Designing a minibinder against a zebra mussel C1q domain

How do you grip a protein surface that mixes greasy side chains, polar groups and both signs of charge? Anything nonpolar wants to be covered, yet any polar group you cover gives up its water and needs a new partner. That is the problem posed by today's target, a C1q domain-containing protein from Dreissena polymorpha.

Here is the target sequence: MHFPTVISNEGNAYNPNTGHFTAPVNGLYYFTVQICQNPNYFINFYIEKGDASMSGATRLSNAMSHGNGYSCTTSSTSVKLHWNEHVLVLMASQYDNSVIYESTDARNQFTGTLIQEV

And here is our starting minibinder, 89 residues long: HSSSAGNREPVPLQELKDRLKATPEGVADLANYAKGLIADNPRDRQTVSDQADFVAQDPKDANLRKPFLKNIKAILEKNGYTVTESGSQ

The predicted pose of the binder on its target:
């Protein structure tokens, strides 16, 4: 998934063209994702890590949400990464403009933070 | 012996719809059918299982079954199947 609204990209680790975060150093990282949806859909997404191709990627977290109202669903994980490992959000459900809700108060975000270099 | 690994039979969309009854058994039937077609893709098999478990908690809700059907179609297409819309409109 690509996140068209980039709030912060410190260290330029996120590539908006691929939707990948690339670890600039070996370290412990914290990732969080928020996806907001229109009513009466269900969404399913994962945080995954892998190489640049993401073939054989490892799933780090899973989130599913459904409801009759607007909602935002957050998933978070901590993970050790080697230099040049990639992290992305995999949408395992439809996420076009009929499903995903975007506004000033309902932001779709993907954040990666280096906790500690190792 | 099953011989063909490089040639995938088309999957009728109506086959998927007919399996997906508004019961836990219907949800499982579609999920097991799809997982059998993608035996070589453990990540996508797990996605199918995760969604089936979620949908089966309220299988009468069309707002769960309809997106599930669309997701199954997309997963099969990602795995090299053509999902045919016989009599499409």
């Amino acid at each position: 998934m690509h996140f068209p609204t980039v709030i912060s990209n410190e260290g330029n680790a996120y590539n908006p063209n691929t939707g990948h975060f690339t670890a600039p150093v070996n370290g412990l990282y914290y990732f969080t994702v928020q996806i907001c949806q229109n009513p009466n859909y269900f969404i399913n997404f994962y945080i995954e890590k892998g190489d640049a191709s993401m073939s054989g990627a490892t799933r780090l977290s899973n989130a599913m949400s459904h409801g009759n109202g607007y909602s935002c669903t957050t998933s978070s994980t901590s993970v050790k990464l080697h230099w040049n490992e990639h992290v992305l959000v995999l949408m395992a459900s439809q996420y076009d403009n009929s499903v995903i809700y975007e506004s000033t108060d309902a932001r779709n975000q993907f954040t990666g933070t280096l906790i500690q270099e190792v | 012996h099953s011989s063909s690994a490089g040639n995938r039979e088309p999957v009728p969309l109506q086959e998927l719809k007919d399996r997906l009854k508004a019961t836990p058994e219907g949800v499982a039937d579609l999920a097991n059918y799809a997982k059998g077609l993608i035996a070589d893709n453990p990540r996508d098999r797990q996605t199918v299982s995760d969604q089936a478990d979620f949908v089966a908690q309220d299988p009468k809700d069309a707002n769960l079954r309809k997106p599930f059907l669309k997701n199954i179609k997309a997963i099969l297409e990602k795995n090299g199947y053509t999902v045919t819309e016989s009599g499409s409109q």

Every structure and every change in binding I describe is a computational prediction, and none has been observed experimentally.

The binder meets the target with its third and fourth helices. Helix 3 runs from the target's charged Glu48 and Arg59, past Tyr46 and Asn44, to Phe42, Met64 and His66. Helix 4 lies against the target loops bearing Asn40, Phe42, His66 and Ser93. Substitutions are always in the binder, and each design is built on and compared with the best so far, which I call the template.

We begin with Arg8Lys/Gln46Glu. Arg8 sits in a loop with no lasting target contact, and Gln46, on helix 3, only grazes the target's Tyr46 and Arg59. Should the pair be adopted, the model holds the target more tightly, so this becomes the template. Lys8 still touches nothing, while Glu46 forms a salt bridge with the target's Arg59, and the binder's Asp50 gains a hydrogen bond to target Asn62. Either new interaction might help, but we cannot divide the credit between two simultaneous substitutions.

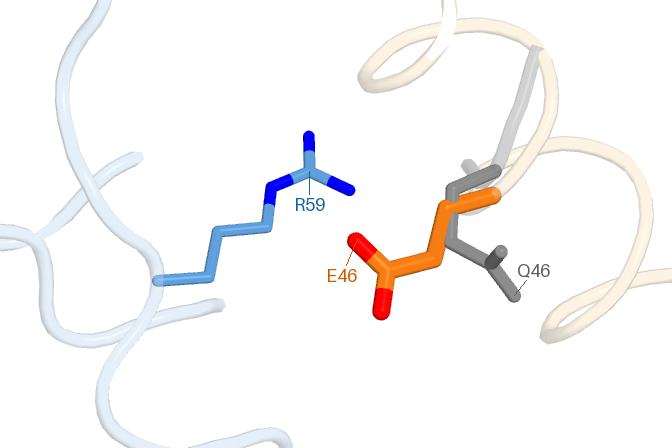
Gln46Glu beside the target's Arg59, with the old side chain gray, the new one orange and target residues blue. These views use one predicted model apiece and draw its polar contacts as dashes; a bond that most other predictions lack is treated as absent in the text.

Next is Pro67Gln, on helix 4, where the proline rests against the target's Phe42. What this does to predicted binding is improve it, and we carry it forward. Glutamine packs against both Tyr41 and Phe42 of the target and hydrogen bonds to the backbone of its Asn40 and Phe42. The likely advantage is reach: a longer side chain engages more of this loop than a proline ring can.

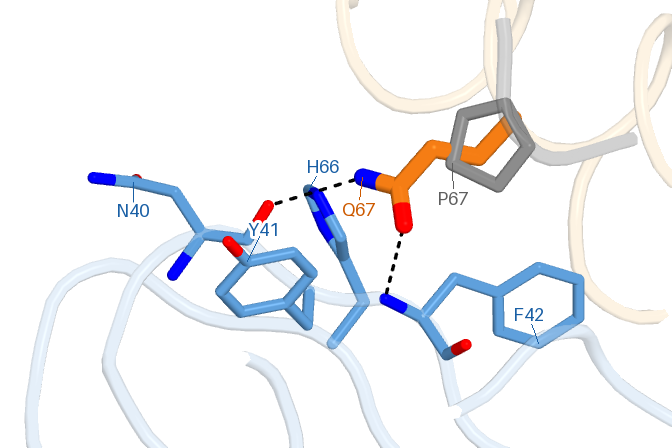
Pro67Gln with the target's Asn40, Tyr41, Phe42 and His66.

Now consider Ala34Val/Asp58Ser, in helix 2 and a loop respectively, where neither original residue keeps hold of the target. Computed against the template, the outcome is positive for binding, and both substitutions stay. The new residues make no steady contact either, and the binder's Asn71 loses a hydrogen bond to the backbone of target Gln94. The contacts do not explain this gain.

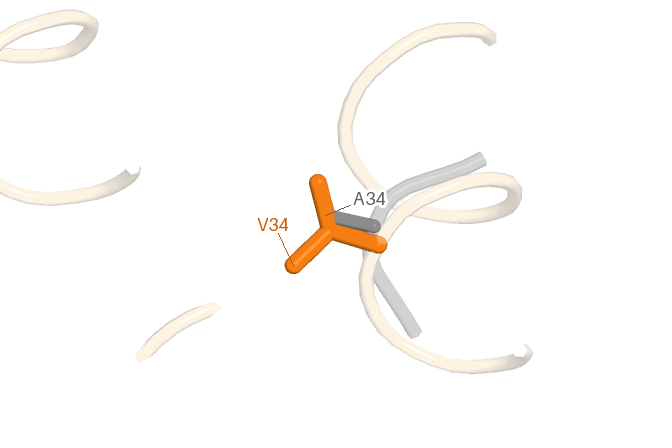
Ala34Val, with no target residue near enough to be drawn.

We turn to Arg43Glu/Asp61Phe. Arg43, on helix 3, forms a salt bridge with the target's Glu48 and a backbone hydrogen bond to its Arg59, despite their like charges. Asp61, in a loop, brushes the target's His66. Introducing the pair is predicted to lower binding sharply. Glu43 now pairs with target Arg59 but brings negative charge close to Glu48, and Phe61 finds no steady partner. That repulsion may be costly, as may the loss of the aspartate.

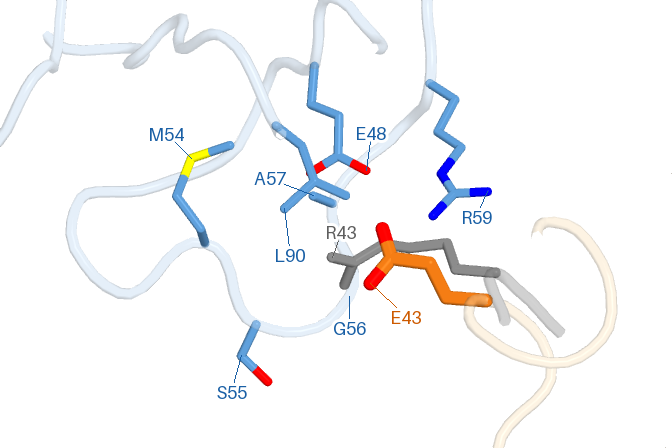
Arg43Glu with nearby target residues, including Glu48, Ala57, Arg59 and Leu90.

Take Gln51Arg, also on helix 3. The glutamine packs against the target's Phe42 and Asn44, hydrogen bonding to Asn44 and to the backbone of Ala92. With arginine, we expect the target to be held far more weakly. The model cannot place this residue reliably, so I have no new contacts to offer. Presumably a long, charged group suits this spot less well than a neutral amide that both donates and accepts hydrogen bonds.

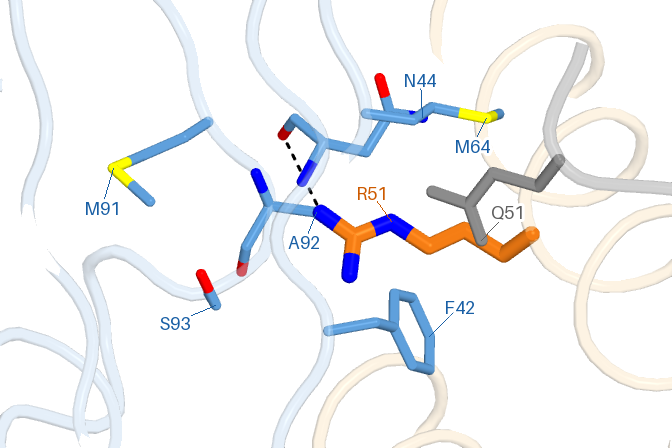
Gln51Arg with surrounding target residues, including Phe42, Asn44, Met64 and Ala92.

Leu64Gln/Gln67Val changes helix 4 twice. Leu64 lies against the target's Phe42 and His66, and Gln67 engages the target loop from Asn40 to Phe42. The modelled effect on binding is a large reduction. Gln64 keeps only the target's His66, while Val67 keeps only Phe42 and has no side-chain group for hydrogen bonding. Both positions lose grip on that loop, so either could be responsible.

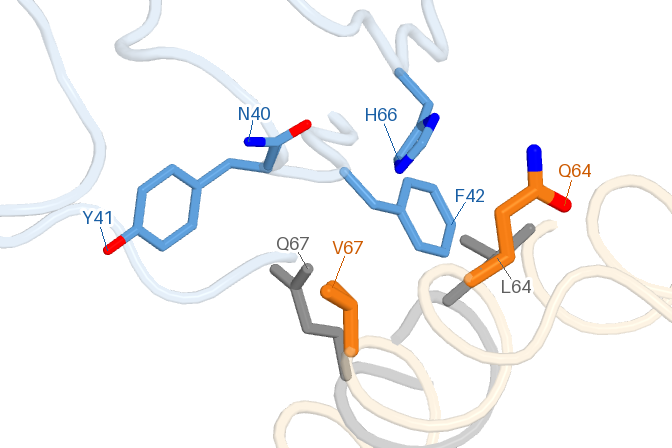
Leu64Gln and Gln67Val with the target's Asn40, Tyr41, Phe42 and His66.

Arg43Tyr/Asp61Leu revisits the arginine paired with the target's Glu48 and the aspartate skimming its His66. Against the template, the computed outcome is negative for binding. Tyr43 hydrogen bonds to target Glu48 and packs against it, Arg59 and Leu90, while Leu61 remains peripheral. The extra packing is evidently not enough. Notice that both designs altering position 43 have also replaced Asp61 with something greasy, so the cost could lie there.

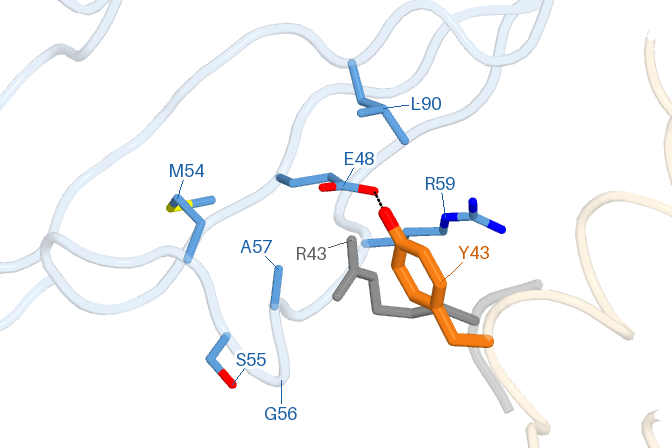
Arg43Tyr with nearby target residues, including Glu48, Arg59 and Leu90.

In Glu46Asp/Asn63His, we replace the glutamate bridging to the target's Arg59 and a helix 4 asparagine that, in the present template, hydrogen bonds to the target's His66. Introducing these should, by the model, lower binding steeply. Asp46 hardly reaches the target's Tyr46 and Arg59, and His63 only skims its Asn40 and His66. The binder's Asp61 picks up a hydrogen bond to target His66, but that apparently cannot make up for what is lost.

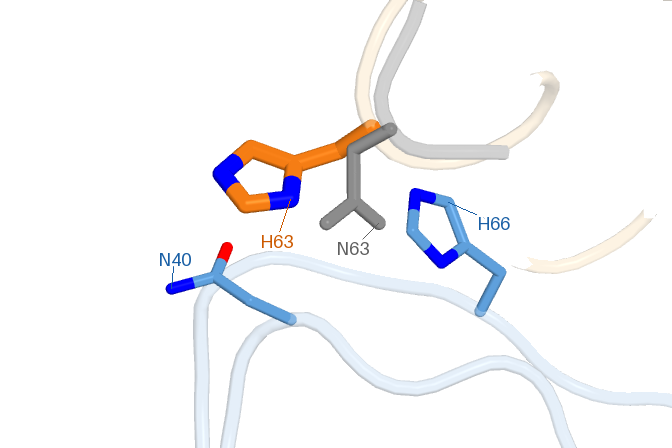
Asn63His with the target's Asn40 and His66.

Leu64Val is a single substitution at the leucine touching the target's Phe42 and His66. Should it be adopted, the predicted hold on the target is much weaker. Valine touches the same two residues, but the binder's neighboring Asn63 loses its hydrogen bond to target His66. A shorter side chain, branched next to the backbone, probably fills this space differently and unsettles its surroundings.

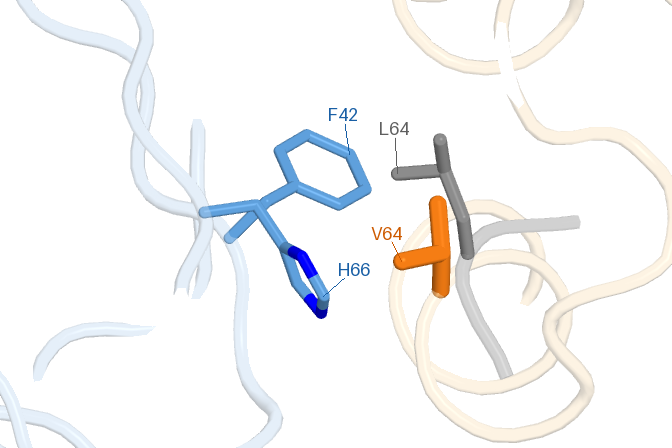
Leu64Val with the target's Phe42 and His66.

Then comes Asp50Glu, on helix 3. The aspartate hydrogen bonds to the target's Tyr46 and Asn62 and packs against its Met64. What the extra methylene does to computed binding is reduce it greatly. Glutamate keeps both hydrogen bonds but gives up the Met64 contact. Although the binder's Thr47 and Asn71 gain hydrogen bonds, its Phe54 leaves target Ser65 and its Asn63 loses the bond to target His66. I infer that the longer side chain shifts how the binder sits.

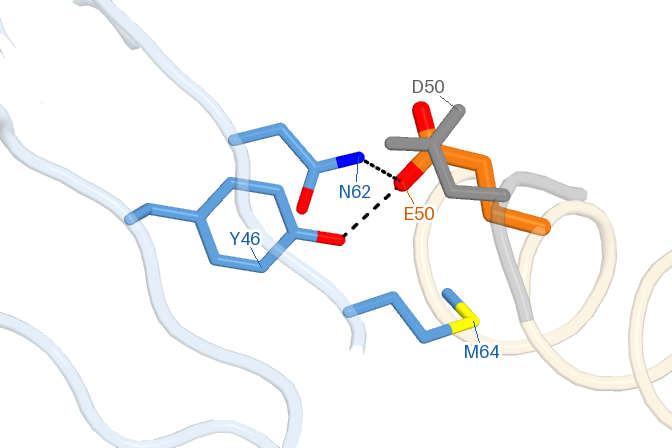
Asp50Glu with the target's Tyr46, Asn62 and Met64.

Asn63Thr/Asn71Ser replaces two asparagines on helix 4, the first hydrogen bonded to the target's His66, the second resting on its Ser93. The computed outcome is strongly negative for binding. Thr63 packs against the target's Asn40 and His66 without the hydrogen bond, and Ser71 makes only glancing contact with its Phe42 and Ala92. These shorter side chains may fall short of their old partners, though we cannot say which matters more.

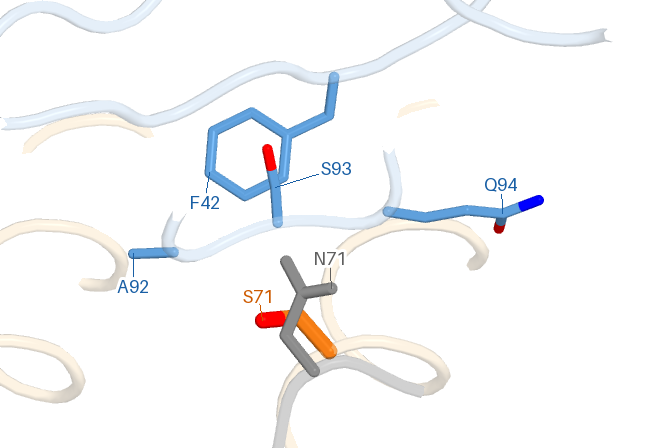
Asn71Ser with the target's Phe42, Ala92, Ser93 and Gln94.

With Arg43Lys/Gln67Met, we replace the partner of the target's Glu48 and the glutamine bonded to its loop backbone. Introducing both is predicted to leave binding about intact, and the template stays. Lys43 preserves the salt bridge and adds a hydrogen bond to the backbone of target Ala57. Met67 loses the hydrogen bonds but still covers the target's Tyr41 and Phe42. Perhaps that packing is what position 67 chiefly supplies, or perhaps one substitution offsets the other.

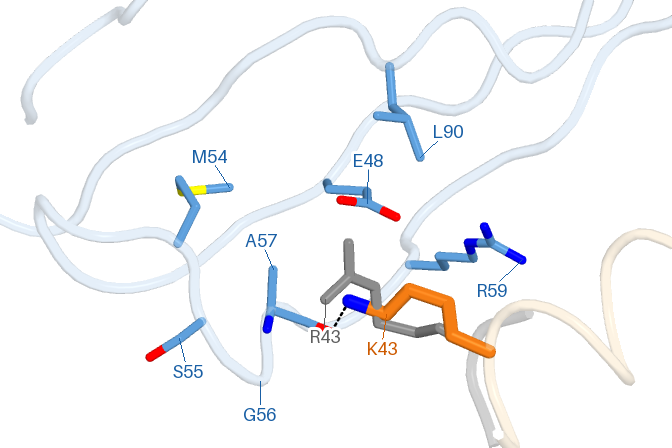
Arg43Lys with nearby target residues, including Glu48, Ala57 and Arg59.

Glu46Asp/Leu64Ile alters the salt bridge to the target's Arg59 and the leucine on its Phe42 and His66. With this pair, the target is expected to be held far more loosely. Asp46 again misses the salt bridge, and Ile64 touches His66 but no longer Phe42. Isoleucine is as large and greasy as leucine, so if it is responsible, shape is the likely reason.

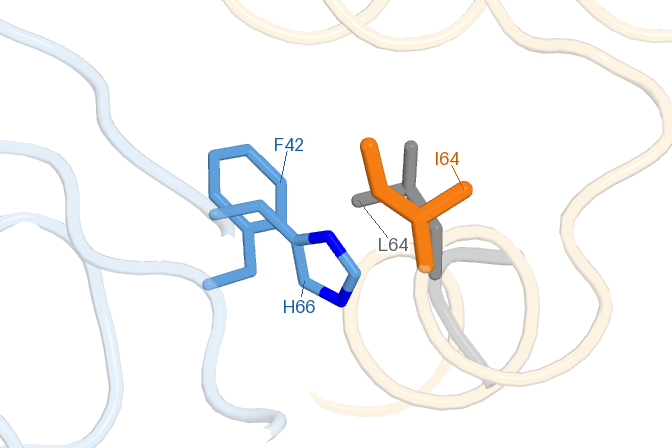
Leu64Ile with the target's Phe42 and His66.

Arg43Leu/Glu46Ser replaces both binder residues that form salt bridges, to the target's Glu48 and Arg59 respectively. What this does to predicted binding is essentially nothing, so we keep the template. Leu43 packs against the target's Ala57 and Arg59 and retains the backbone hydrogen bond, while Ser46 scarcely makes contact. The salt bridges appear dispensable here, perhaps because leucine adds packing and removes the like charge beside Arg59.

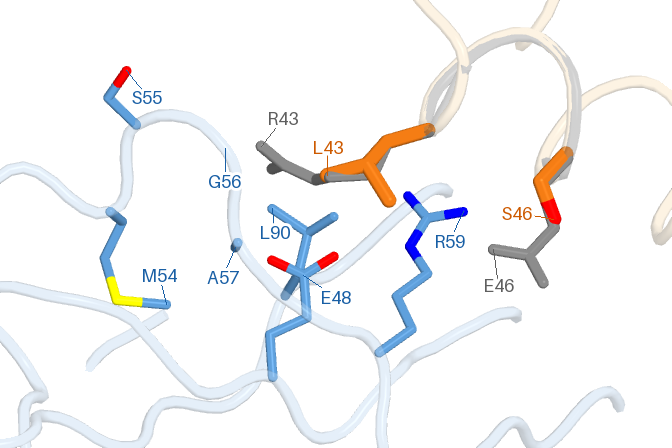
Arg43Leu and Glu46Ser with nearby target residues, including Glu48, Ala57 and Arg59.

Asp50Tyr returns to the aspartate that hydrogen bonds to the target's Tyr46 and Asn62. Computed against the template, it is negative for binding. The ring packs against the target's Asn44, Tyr46, Asn62 and Met64, but both hydrogen bonds disappear. As with glutamate, the binder's Phe54 parts from target Ser65 and its Asn63 loses the bond to target His66, suggesting again that a larger residue displaces the binder.

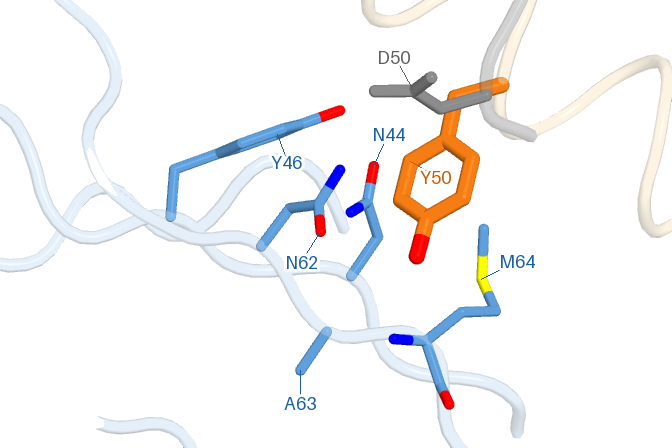
Asp50Tyr with nearby target residues, including Asn44, Tyr46, Asn62 and Met64.

Glu46Arg/Lys70Asn reverses the charge facing the target's Arg59 and replaces a helix 4 lysine that grazes its Gln94. Introducing them leaves modelled binding roughly as it was, and neither is kept. Arg46 only brushes the target's Tyr46 and Arg59, and Asn70 has no steady contact. The salt bridge again looks optional, which points toward positions 63 and 64 in the two designs containing Asp46.

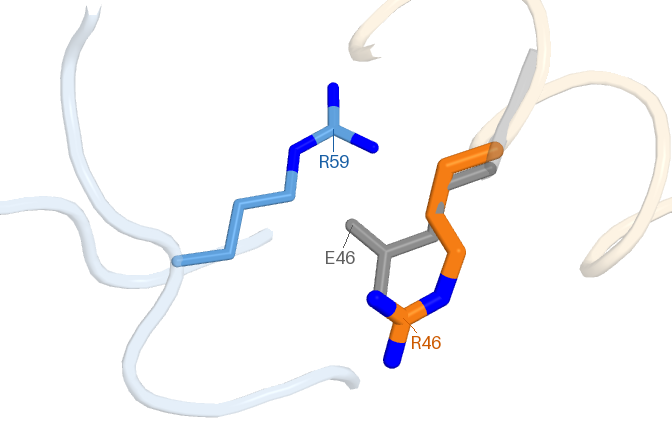
Glu46Arg with the target's Arg59.

Leu64Lys puts a charged residue where leucine meets the target's Phe42 and His66. Should it be adopted, the model predicts a far weaker hold. Lysine keeps His66 and loses Phe42, as glutamine and isoleucine did. Together with valine, these results suggest a site that favors both the nonpolar character and the particular shape of leucine.

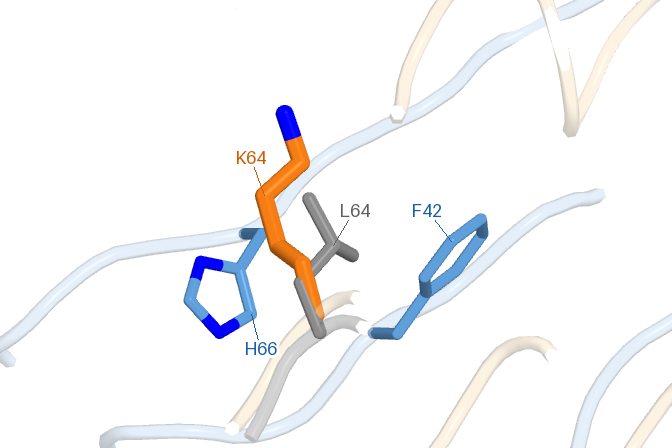
Leu64Lys with the target's Phe42 and His66.

Asn63Gln lengthens the amide that hydrogen bonds to the target's His66. Its predicted effect is to reduce binding severely. Glutamine instead packs against the target's Asn40 and bonds to its backbone. All three replacements at position 63 lose the His66 hydrogen bond, and this one stands alone, so asparagine's exact reach probably matters.

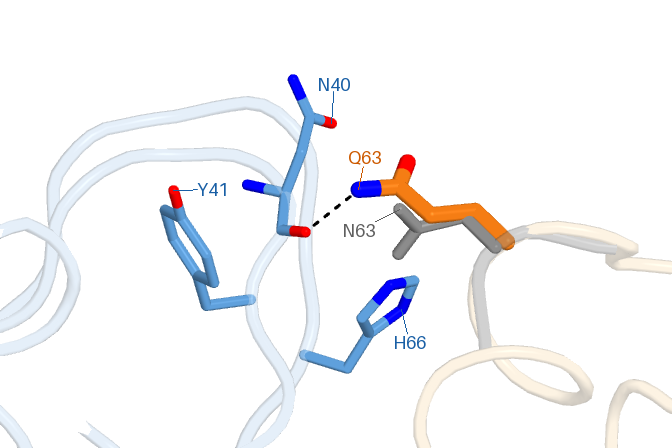
Asn63Gln with the target's Asn40, Tyr41 and His66.

Now take Phe54Met/Gln67Ala. Phe54, on helix 3, lies against the target's Phe42, Met64, Ser65 and His66, while Gln67 holds the neighboring target loop. The computed outcome is heavily negative for binding. Met54 keeps the same partners, Ala67 retains only target Phe42, and the binder's Asn63 loses its bond to target His66. Losing the flat ring, the long side chain or both could explain it.

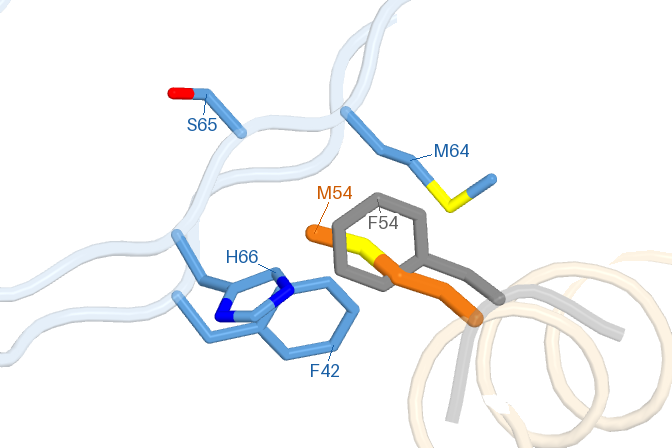
Phe54Met with the target's Phe42, Met64, Ser65 and His66.

That leaves the third design as the best overall, carrying Arg8Lys/Ala34Val/Gln46Glu/Asp58Ser/Pro67Gln. It is predicted to bind far better than the starting design, and its interface is modelled with confidence.

Its sequence is: HSSSAGNKEPVPLQELKDRLKATPEGVADLANYVKGLIADNPRDRETVSDQADFVAQSPKDANLRKQFLKNIKAILEKNGYTVTESGSQ

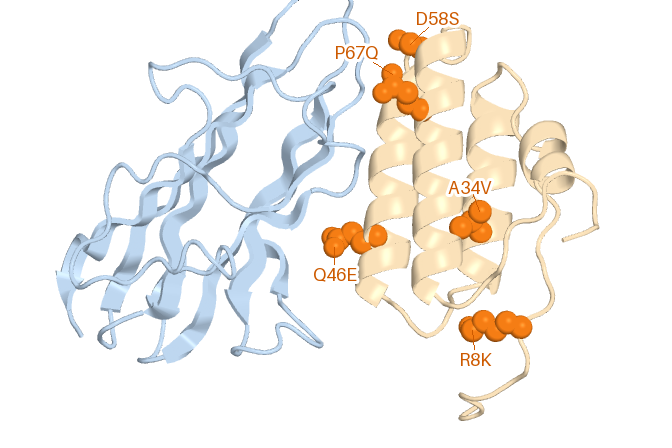
The final complex, with the target pale blue, the binder pale orange and side chains that differ from the start as orange spheres.

So what does this target want? The predictions favor a close fit around its Phe42 and His66. On the binder, that means leucine at 64, asparagine at 63 and a long side chain at 67 that reaches the target's Tyr41, with glutamine the best supported. Phenylalanine at 54 and asparagine at 71 are worth keeping, though neither was changed alone. Along helix 3, the model favors a short aspartate at 50 for the target's Tyr46 and Asn62, and a neutral glutamine at 51 for its Asn44 and the Ala92 backbone.

The charged end looks more forgiving: in paired substitutions, binder position 43 accepts lysine or leucine, and position 46 accepts serine or arginine. The predictions argue against enlarging 50 or 63, putting arginine at 51, or reshaping or charging 64, and more tentatively against a short residue at 67, an acid at 43 or a greasy residue at 61. Around the target's Phe42 and His66, even a conservative substitution can cost a great deal of predicted binding.